# Fitting a minibinder to a Variovorax DUF2384 protein

A binder at this site has to cover oily rings without stranding the polar groups beside them. The target, a DUF2384 domain-containing protein from Variovorax, presents aromatic side chains and a proline among acids, hydroxyls and loop backbone. Burying nonpolar surface is generally favorable, while taking water away from a polar group carries a cost.

Target sequence: MLDLARQIFDVIDGRQALSPTKFIEMVDLDLDAFAINAHVHRSTITRSPTAQNIQSHIRATLQVLAAVMKTSGGDLQPAIFWYRNESLAAFDHKTAEALVAEGRAADVLDLLASYQTGFVG

Starting binder: SEEEVVAGGLTPEQIARIIEKVEELVEKVEALYKKVRKKLTKKQRKSIENKLAEAKELLKSLDREHVTKEEVRRLMHIVFALFFALKYMESQN

Backbone model:
């Protein structure tokens, strides 16, 4: 997670923060998809990139991506594909992207942790 | 007949890049399998080898100009399941 965060840090309003623009480019999203996932209007992304809900959403997403990378031995690109596209049966076939957008990143992290301690189902 | 390309926002170029990464992941799975093979039972070895063969067969059978999102999802599912299982075995004594 820290290494991913370092890739998208920027100086915004004289303070270091996670850049939504760099995040969008890193995960290969568009502005509309990010706005939906972060529950903000797209103008908020450009006018208030340091807003707590934007920063919180990016941080939660990076936690999930880092956990996938750690447990799969994979690079970032395959982890992004899993995050966006893998249907999680335990969560009504929602993707990790959908769960993070619902504020349920912890549930995804718990699922990934269960793979390391036992049964993969 | 662009359904496969557009579902999930993937272009043909993005799909090709992901397939290349899947090939690299299969190589990493094989390396990890070799590392932990002695910790596995005969039944576990056969299961892992069968899943690896399935992933490789899917990769070979792909029509690279008409890859569907579902084919990519299935490949990634198999490969990630193998990684998760082998990482679990790597953590055992």
């Amino acid at each position: 997670m820290l290494d991913l965060a370092r890739q998208i840090f920027d100086v915004i309003d004289g303070r270091q923060a996670l850049s939504p623009t760099k995040f969008i480019e890193m995960v290969d999203l568009d502005l509309d998809a990010f706005a939906i996932n972060a529950h903000v209007h797209r103008s908020t992304i450009t006018r208030s990139p340091t807003a707590q809900n934007i920063q919180s959403h990016i941080r939660a997403t990076l936690q999930v991506l880092a956990a996938v990378m750690k447990t799969s031995g994979g690079d970032l690109q395959p982890a992004i594909f899993w995050y966006r596209n893998e249907s999680l049966a335990a969560f009504d076939h929602k993707t990790a992207e959908a769960l993070v957008a619902e504020g349920r990143a912890a549930d995804v992290l718990d699922l990934l942790a269960s793979y390391q301690t036992g049964f993969v189902g | 007949s662009e359904e496969e390309v557009v579902a999930g926002g993937l272009t043909p170029e993005q799909i090709a890049r992901i397939i290349e990464k899947v090939e690299e992941l299969v190589e990493k799975v094989e390396a990890l399998y070799k590392k932990v093979r002695k910790k596995l039972t005969k039944k576990q070895r056969k299961s892992i080898e069968n899943k690896l063969a399935e992933a490789k067969e899917l990769l070979k059978s792909l029509d690279r100009e008409h890859v569907t999102k579902e084919e990519v999802r299935r490949l990634m599912h198999i490969v990630f399941a193998l990684f998760f299982a082998l990482k679990y075995m790597e953590s055992q004594n």

Every structure and outcome here comes from computation, not experiment. The 93-residue binder meets the target mainly through helices 2 and 4. Each variant makes one change to the working design, the best so far, and is compared with it.

## 1. Y88->R

What happens when arginine replaces the binder's Y88 in helix 4?

Prediction: The variant scores above the starting binder and becomes the working design. Tyrosine rests against target Q116 and T117. Arginine instead lies along target Y115, G118 and F119 and hydrogen-bonds to the G118 backbone, while binder L10 leaves target F81. A flexible, positively charged side chain may suit this helix-to-loop junction.

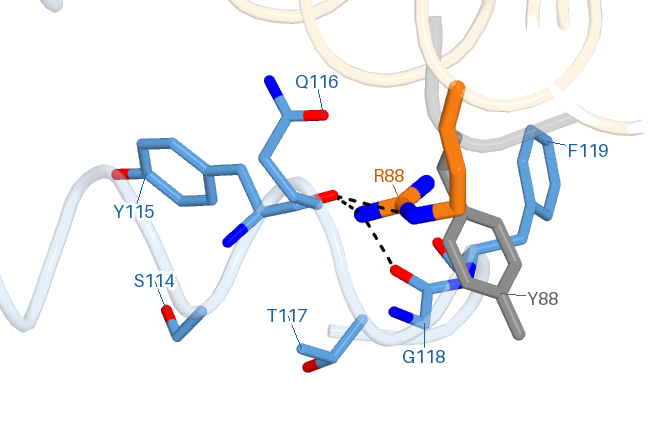
Y88->R near target Y115 through F119, with the old side chain gray, the new one orange and target residues blue. Throughout, dashed lines are the polar contacts of just the one model drawn; the text follows the consensus of the predictions, so the two can differ.

## 2. M76->F

How does the binder fare with a ring at position 76 in helix 4?

Prediction: It scores far below the working design, so M76 stays. Methionine fits against target P78 and F81, whereas phenylalanine yields no reliable bound structure. The space probably needs a chain that can bend.

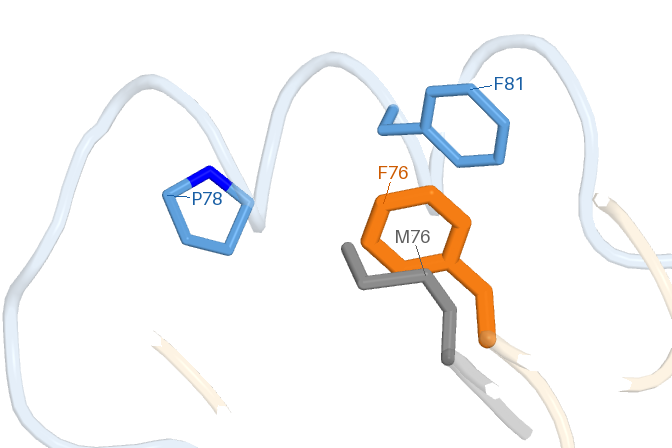
M76->F beside target P78 and F81.

## 3. R73->T

What does shortening the binder's R73, in helix 4, do?

Prediction: The two score about level, and R73 is retained. Arginine only grazes target F81 and N85 in this model, while threonine sits against F81. Binder L10 regains F81, and the salt bridge to target D75 passes from binder K28 to K21. The charge at 73 appears dispensable.

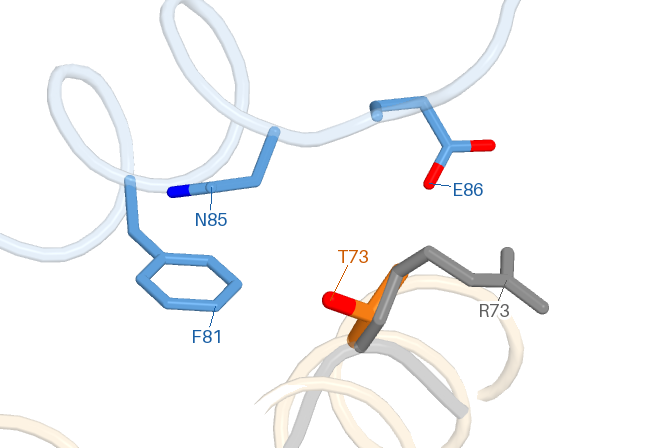
R73->T near target F81, N85 and E86.

## 4. F84->L

How does leucine compare with the binder's F84 in helix 4?

Prediction: Leucine scores below phenylalanine and is dropped. The ring lies against target T71 and Y115, and without it the binder cannot be placed with confidence. Leucine is also oily, but may lack the reach and flat face needed here.

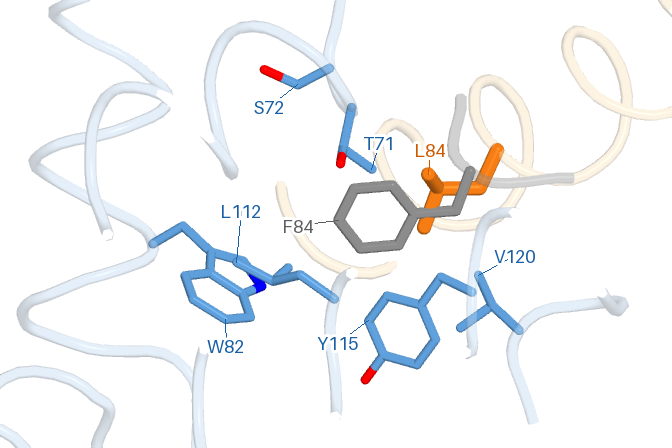
F84->L among target T71, S72, W82, L112 and Y115.

## 5. R88->K

What follows when the binder's R88 becomes lysine?

Prediction: The variant scores on a par with the working design, which keeps R88. Lysine trades target Y115, G118 and F119 for Q116 and T117, giving up the backbone hydrogen bond. Binder L10 and I18 pick up target F81 and Q77, respectively. That bond thus seems optional, and shared charge or flexibility may be what counts.

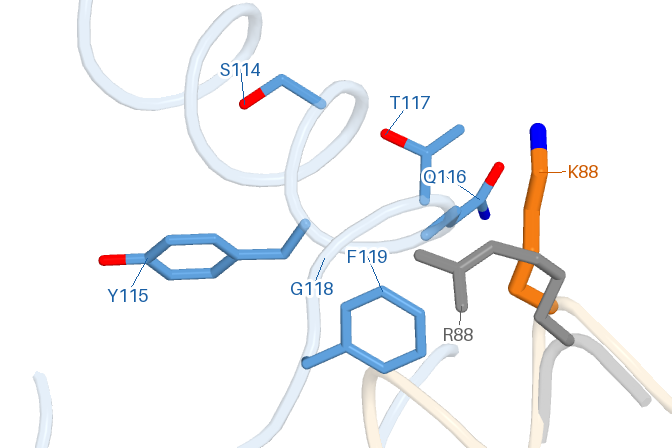
R88->K alongside target Y115 through F119.

## 6. F83->L

What if the binder's F83, in helix 4, becomes leucine?

Prediction: This variant scores above the working design and replaces it. Both side chains touch target S72, but with leucine present, binder F84 reaches S72 too. Less bulk at 83 may let its neighbor settle closer.

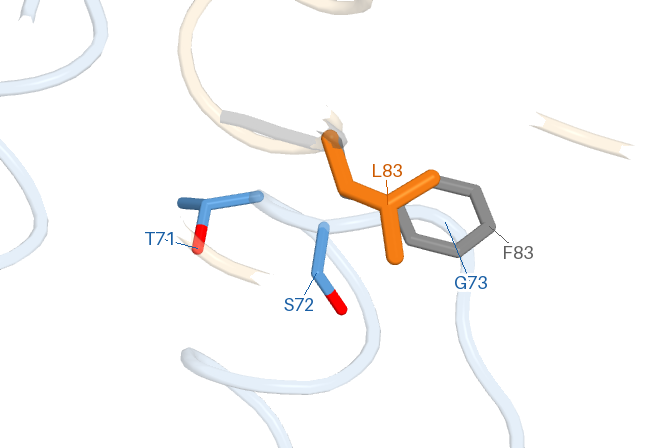
F83->L next to target T71, S72 and G73.

## 7. R73->Y

How does tyrosine perform at binder position 73?

Prediction: It scores far below arginine and is discarded. Arginine now leans on target F81, while the tyrosine variant has no dependable docked arrangement. Since compact threonine is tolerated, a large rigid ring may crowd this spot.

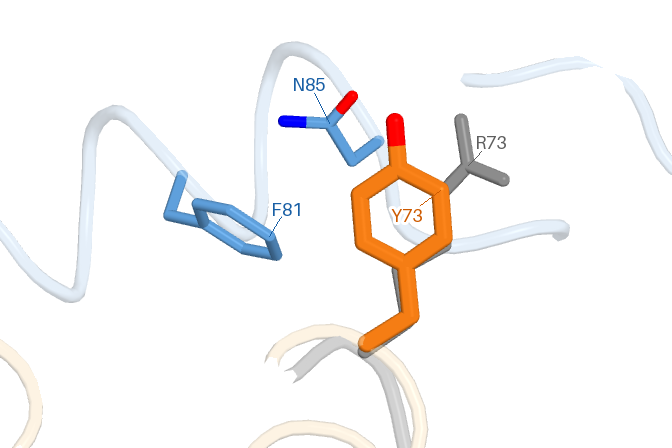
R73->Y near target F81 and N85.

## 8. K21->Y

What comes of replacing the binder's K21, in helix 2, with tyrosine?

Prediction: The result scores below the working design, and K21 remains. Lysine only skims target D75 and P78. Tyrosine settles onto P78, but binder K87 loses target T71. A local gain may come at the expense of fit elsewhere.

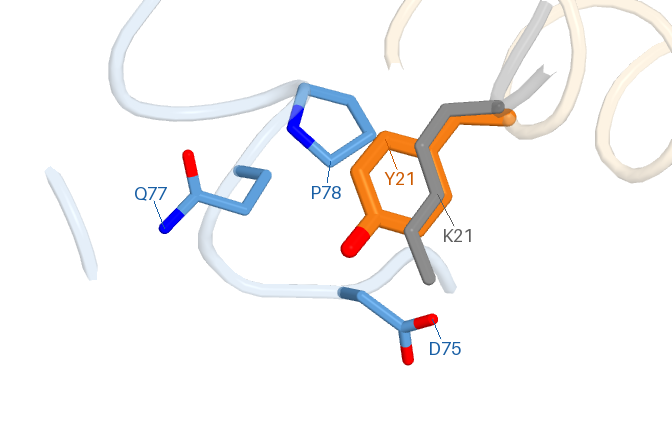
K21->Y by target D75, Q77 and P78.

## 9. H77->Y

What is the effect of exchanging the binder's H77, in helix 4, for another ring?

Prediction: Tyrosine scores far below histidine and is not kept. Histidine rests against target E86 and hydrogen-bonds to it, but the variant's position on the target is uncertain. Tyrosine can donate a hydrogen bond too, though its longer reach probably misplaces the donor.

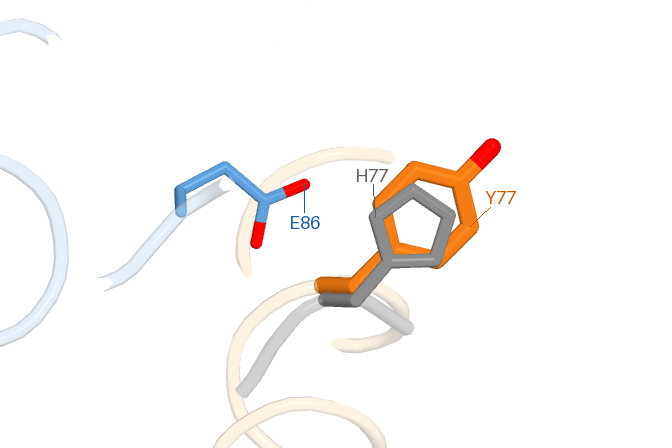
H77->Y opposite target E86.

## 10. K87->Y

How does the binder respond to tyrosine at position 87 in helix 4?

Prediction: It scores far below the working design, so K87 stays. Lysine stretches across target T71, S72 and G73, whereas tyrosine touches only G73. A flexible chain seems better able to follow the end of this target helix.

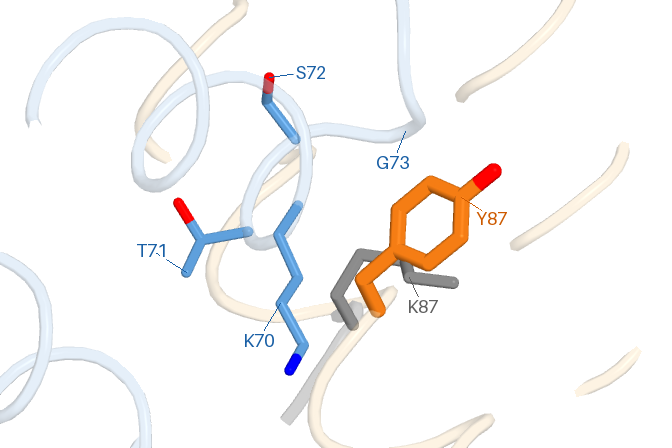
K87->Y near target K70, T71, S72 and G73.

## 11. R17->H

What happens with histidine in place of the binder's R17 in helix 2?

Prediction: The variant scores roughly even with the working design and is not carried forward. Arginine merely brushes target Q77, while histidine presses against it and forms a hydrogen bond. That bond may only replace one that Q77 could make with water.

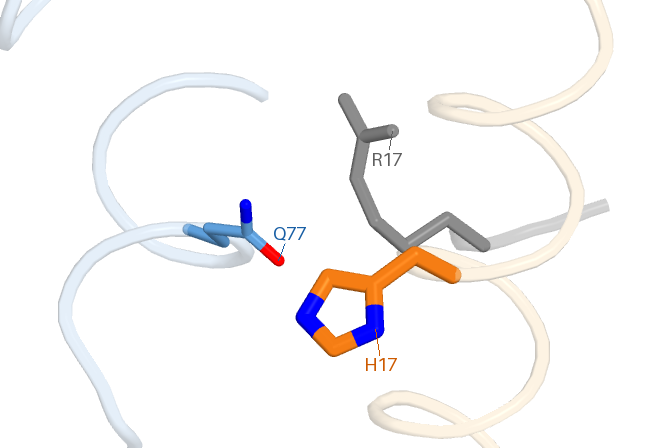
R17->H beside target Q77.

## 12. F80->I

How does isoleucine do at binder position 80 in helix 4?

Prediction: The change scores far below the working design and is set aside. Phenylalanine nestles among target V68, S72, P78 and W82, and isoleucine produces no trustworthy complex. Its shorter, branched side chain likely leaves this hollow underfilled.

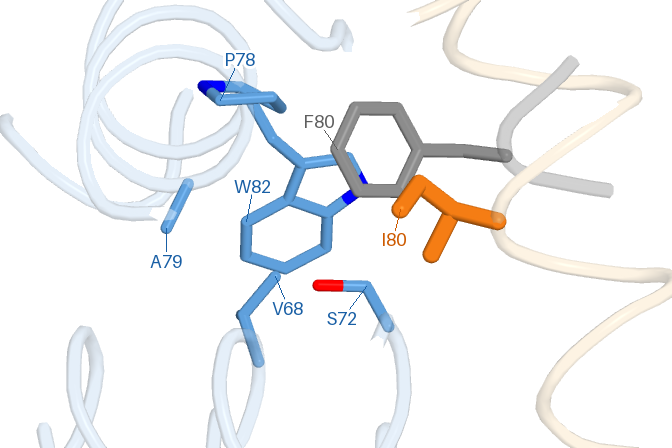
F80->I among target V68, S72, P78, A79 and W82.

## 13. F80->L

What about leucine at the same binder position?

Prediction: Leucine also scores far below phenylalanine, which stays. Again the model cannot settle how the binder sits once the ring against target V68, S72, P78 and W82 is gone. Moving the branch point does not help, suggesting that size or flatness matters.

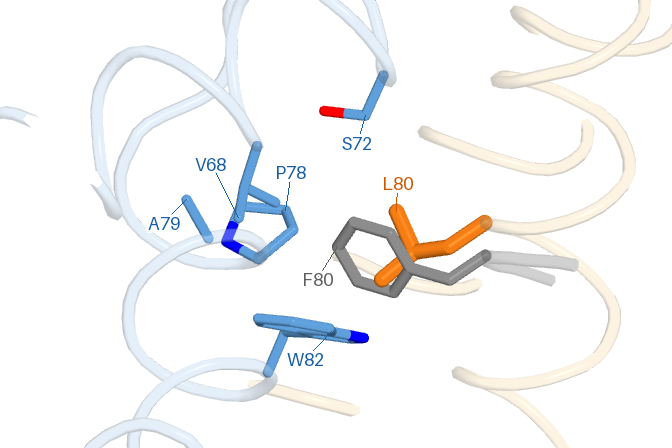
F80->L among target V68, S72, P78, A79 and W82.

## 14. R73->L

Where does leucine at binder position 73 rank?

Prediction: It scores below the working design, leaving R73 in place. Leucine keeps arginine's contact with target F81 and adds N85, but hydrogen bonds vanish from binder Q14 to target D28 and from binder K69 to N85. As with tyrosine, a broad hydrophobic group may disturb a spot that accepts slender arginine or small threonine.

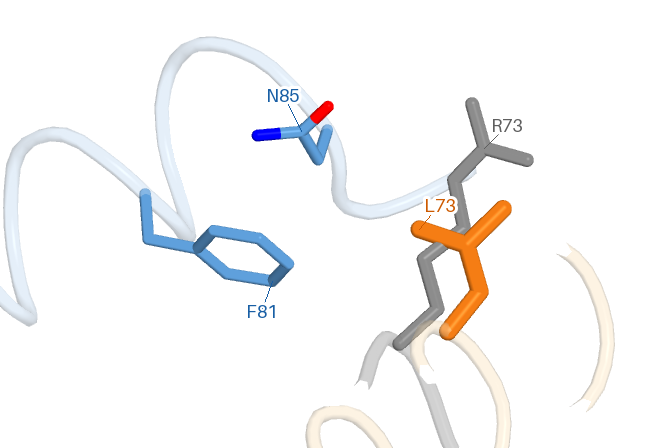
R73->L near target F81 and N85.

## 15. I18->L

What results from swapping the binder's I18, in helix 2, for its isomer?

Prediction: The variant scores far above the working design and takes over. Both residues lie against target F81, so the contacts do not explain the gain. Leucine's shape may fit the ring better, or its greater helix propensity may steady the binder.

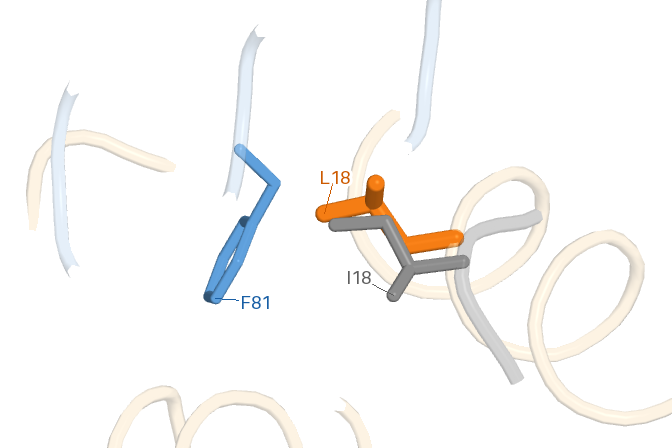
I18->L against target F81.

## 16. A81->G

What does removing the methyl group from the binder's A81, in helix 4, do?

Prediction: The designs score about the same, and A81 is kept. Neither residue makes lasting contact with the target. Glycine tends to loosen helices, but no clear penalty appears here.

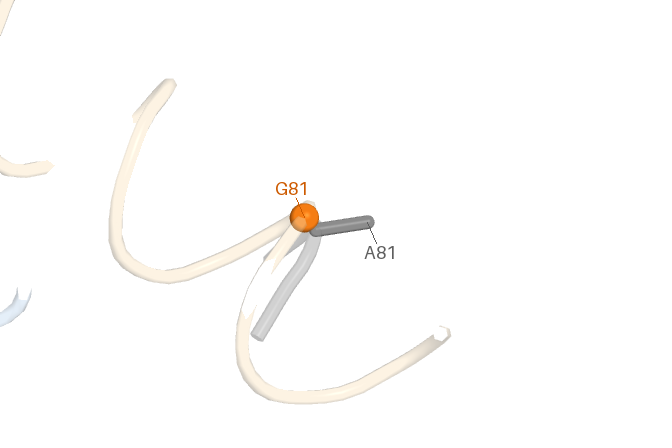
A81->G, with no target residue close enough to be drawn.

## 17. L25->K

How does a positive charge fare at binder position 25 in helix 2?

Prediction: The variant scores far below the working design, and L25 stays. Like leucine, lysine touches target P78, and it adds a salt bridge to target D75 and a hydrogen bond to the target's S72 backbone. Binder L18 and K21 gain target P78 and D75, respectively, while binder K87 loses S72. Partly burying a charge may cost more than these additions return.

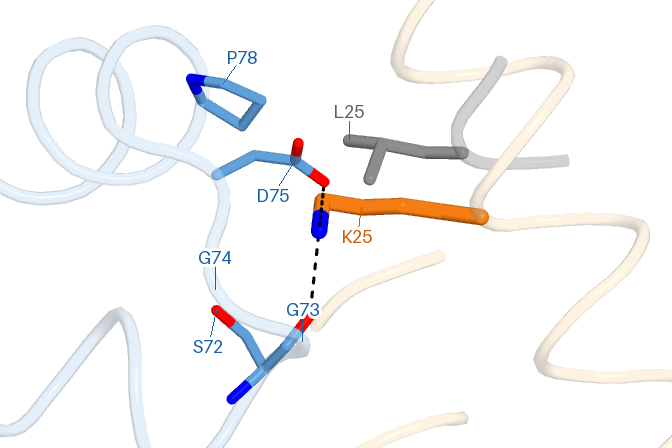
L25->K near target S72, G73, D75 and P78.

## 18. K21->R

How does arginine compare with the binder's K21?

Prediction: Arginine scores far below lysine and is not adopted. Lysine now rests on target P78, whereas arginine only skirts Q77 and P78. Binder E24 is no longer near the like charge of target D75, yet this brings no rescue. Arginine and tyrosine both have broad, flat ends that may fit poorly, though the contacts leave the size of this drop unexplained.

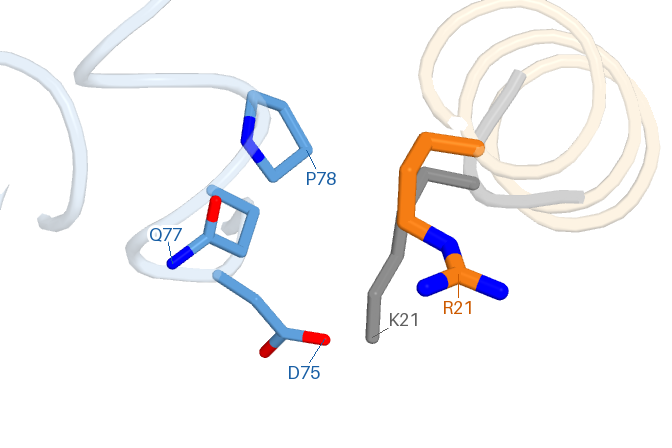
K21->R by target D75, Q77 and P78.

## 19. F80->Y

What happens when the binder's F80 gains a hydroxyl?

Prediction: The variant scores level with the working design, so F80 remains. Tyrosine preserves the contacts with target V68, S72, P78 and W82 and hydrogen-bonds to the target's A79 backbone. Binder K28 exchanges its salt bridge to target D75 for contact with G73, and binder R88 bonds to the target's G118 backbone. The ring appears to matter more than the hydroxyl.

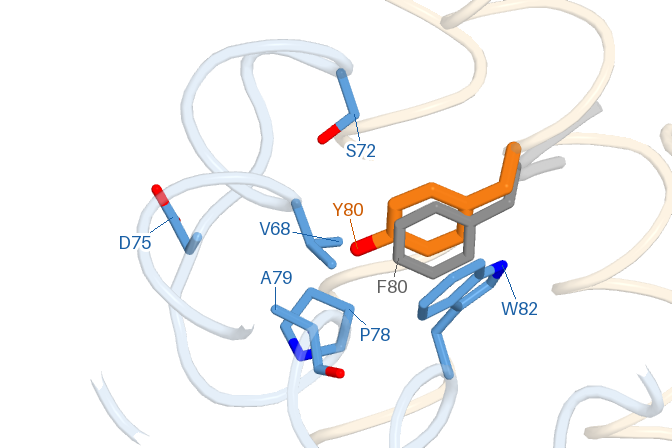
F80->Y among target V68, S72, P78, A79 and W82.

## The final design

The best design overall carries Y88->R, F83->L and I18->L. It scores far above the starting binder, and its predicted interface is confident.

Final binder: SEEEVVAGGLTPEQIARLIEKVEELVEKVEALYKKVRKKLTKKQRKSIENKLAEAKELLKSLDREHVTKEEVRRLMHIVFALLFALKRMESQN

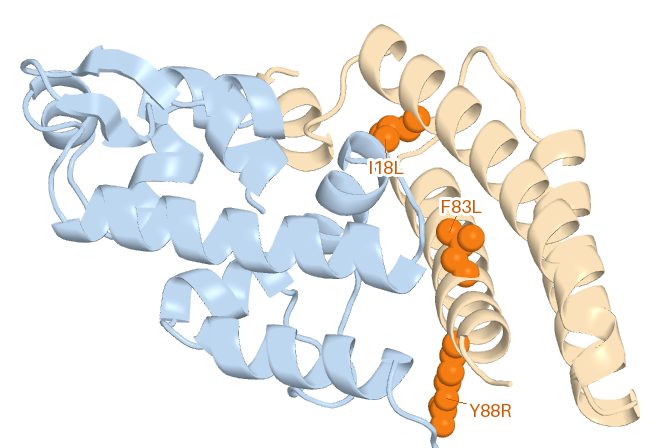
The whole final complex, with the target pale blue, the binder pale orange and side chains that differ from the start as orange spheres.

## What this target wants from a binder

The predictions favor a hydrophobic center with closely matched shapes. Binder position 80 needs an aromatic ring, phenylalanine or tyrosine, against target V68, S72, P78 and W82. Binder F84 supplies another ring, reaching target T71, S72, W82, L112 and Y115 in the final model. Binder L18, L25, V72 and M76 cover the patch formed by target P78 and F81. Leucine is preferred over isoleucine at binder position 18 and over phenylalanine at 83.

Around that center, the predictions favor binder H77 facing target E86, lysine at binder positions 21 and 87, and arginine or lysine at 88. The final model also pairs binder Q14, K28 and K69 with target D28, D75 and N85, respectively, though no variant changes those residues.

The changes to avoid, by these predictions, are the smaller aliphatic side chains tried at binder positions 80 and 84, phenylalanine at 76, tyrosine at 21, 73, 77 or 87, leucine at 73, arginine at 21 and lysine at 25. An extra hydrogen bond or salt bridge does not by itself promise stronger predicted binding.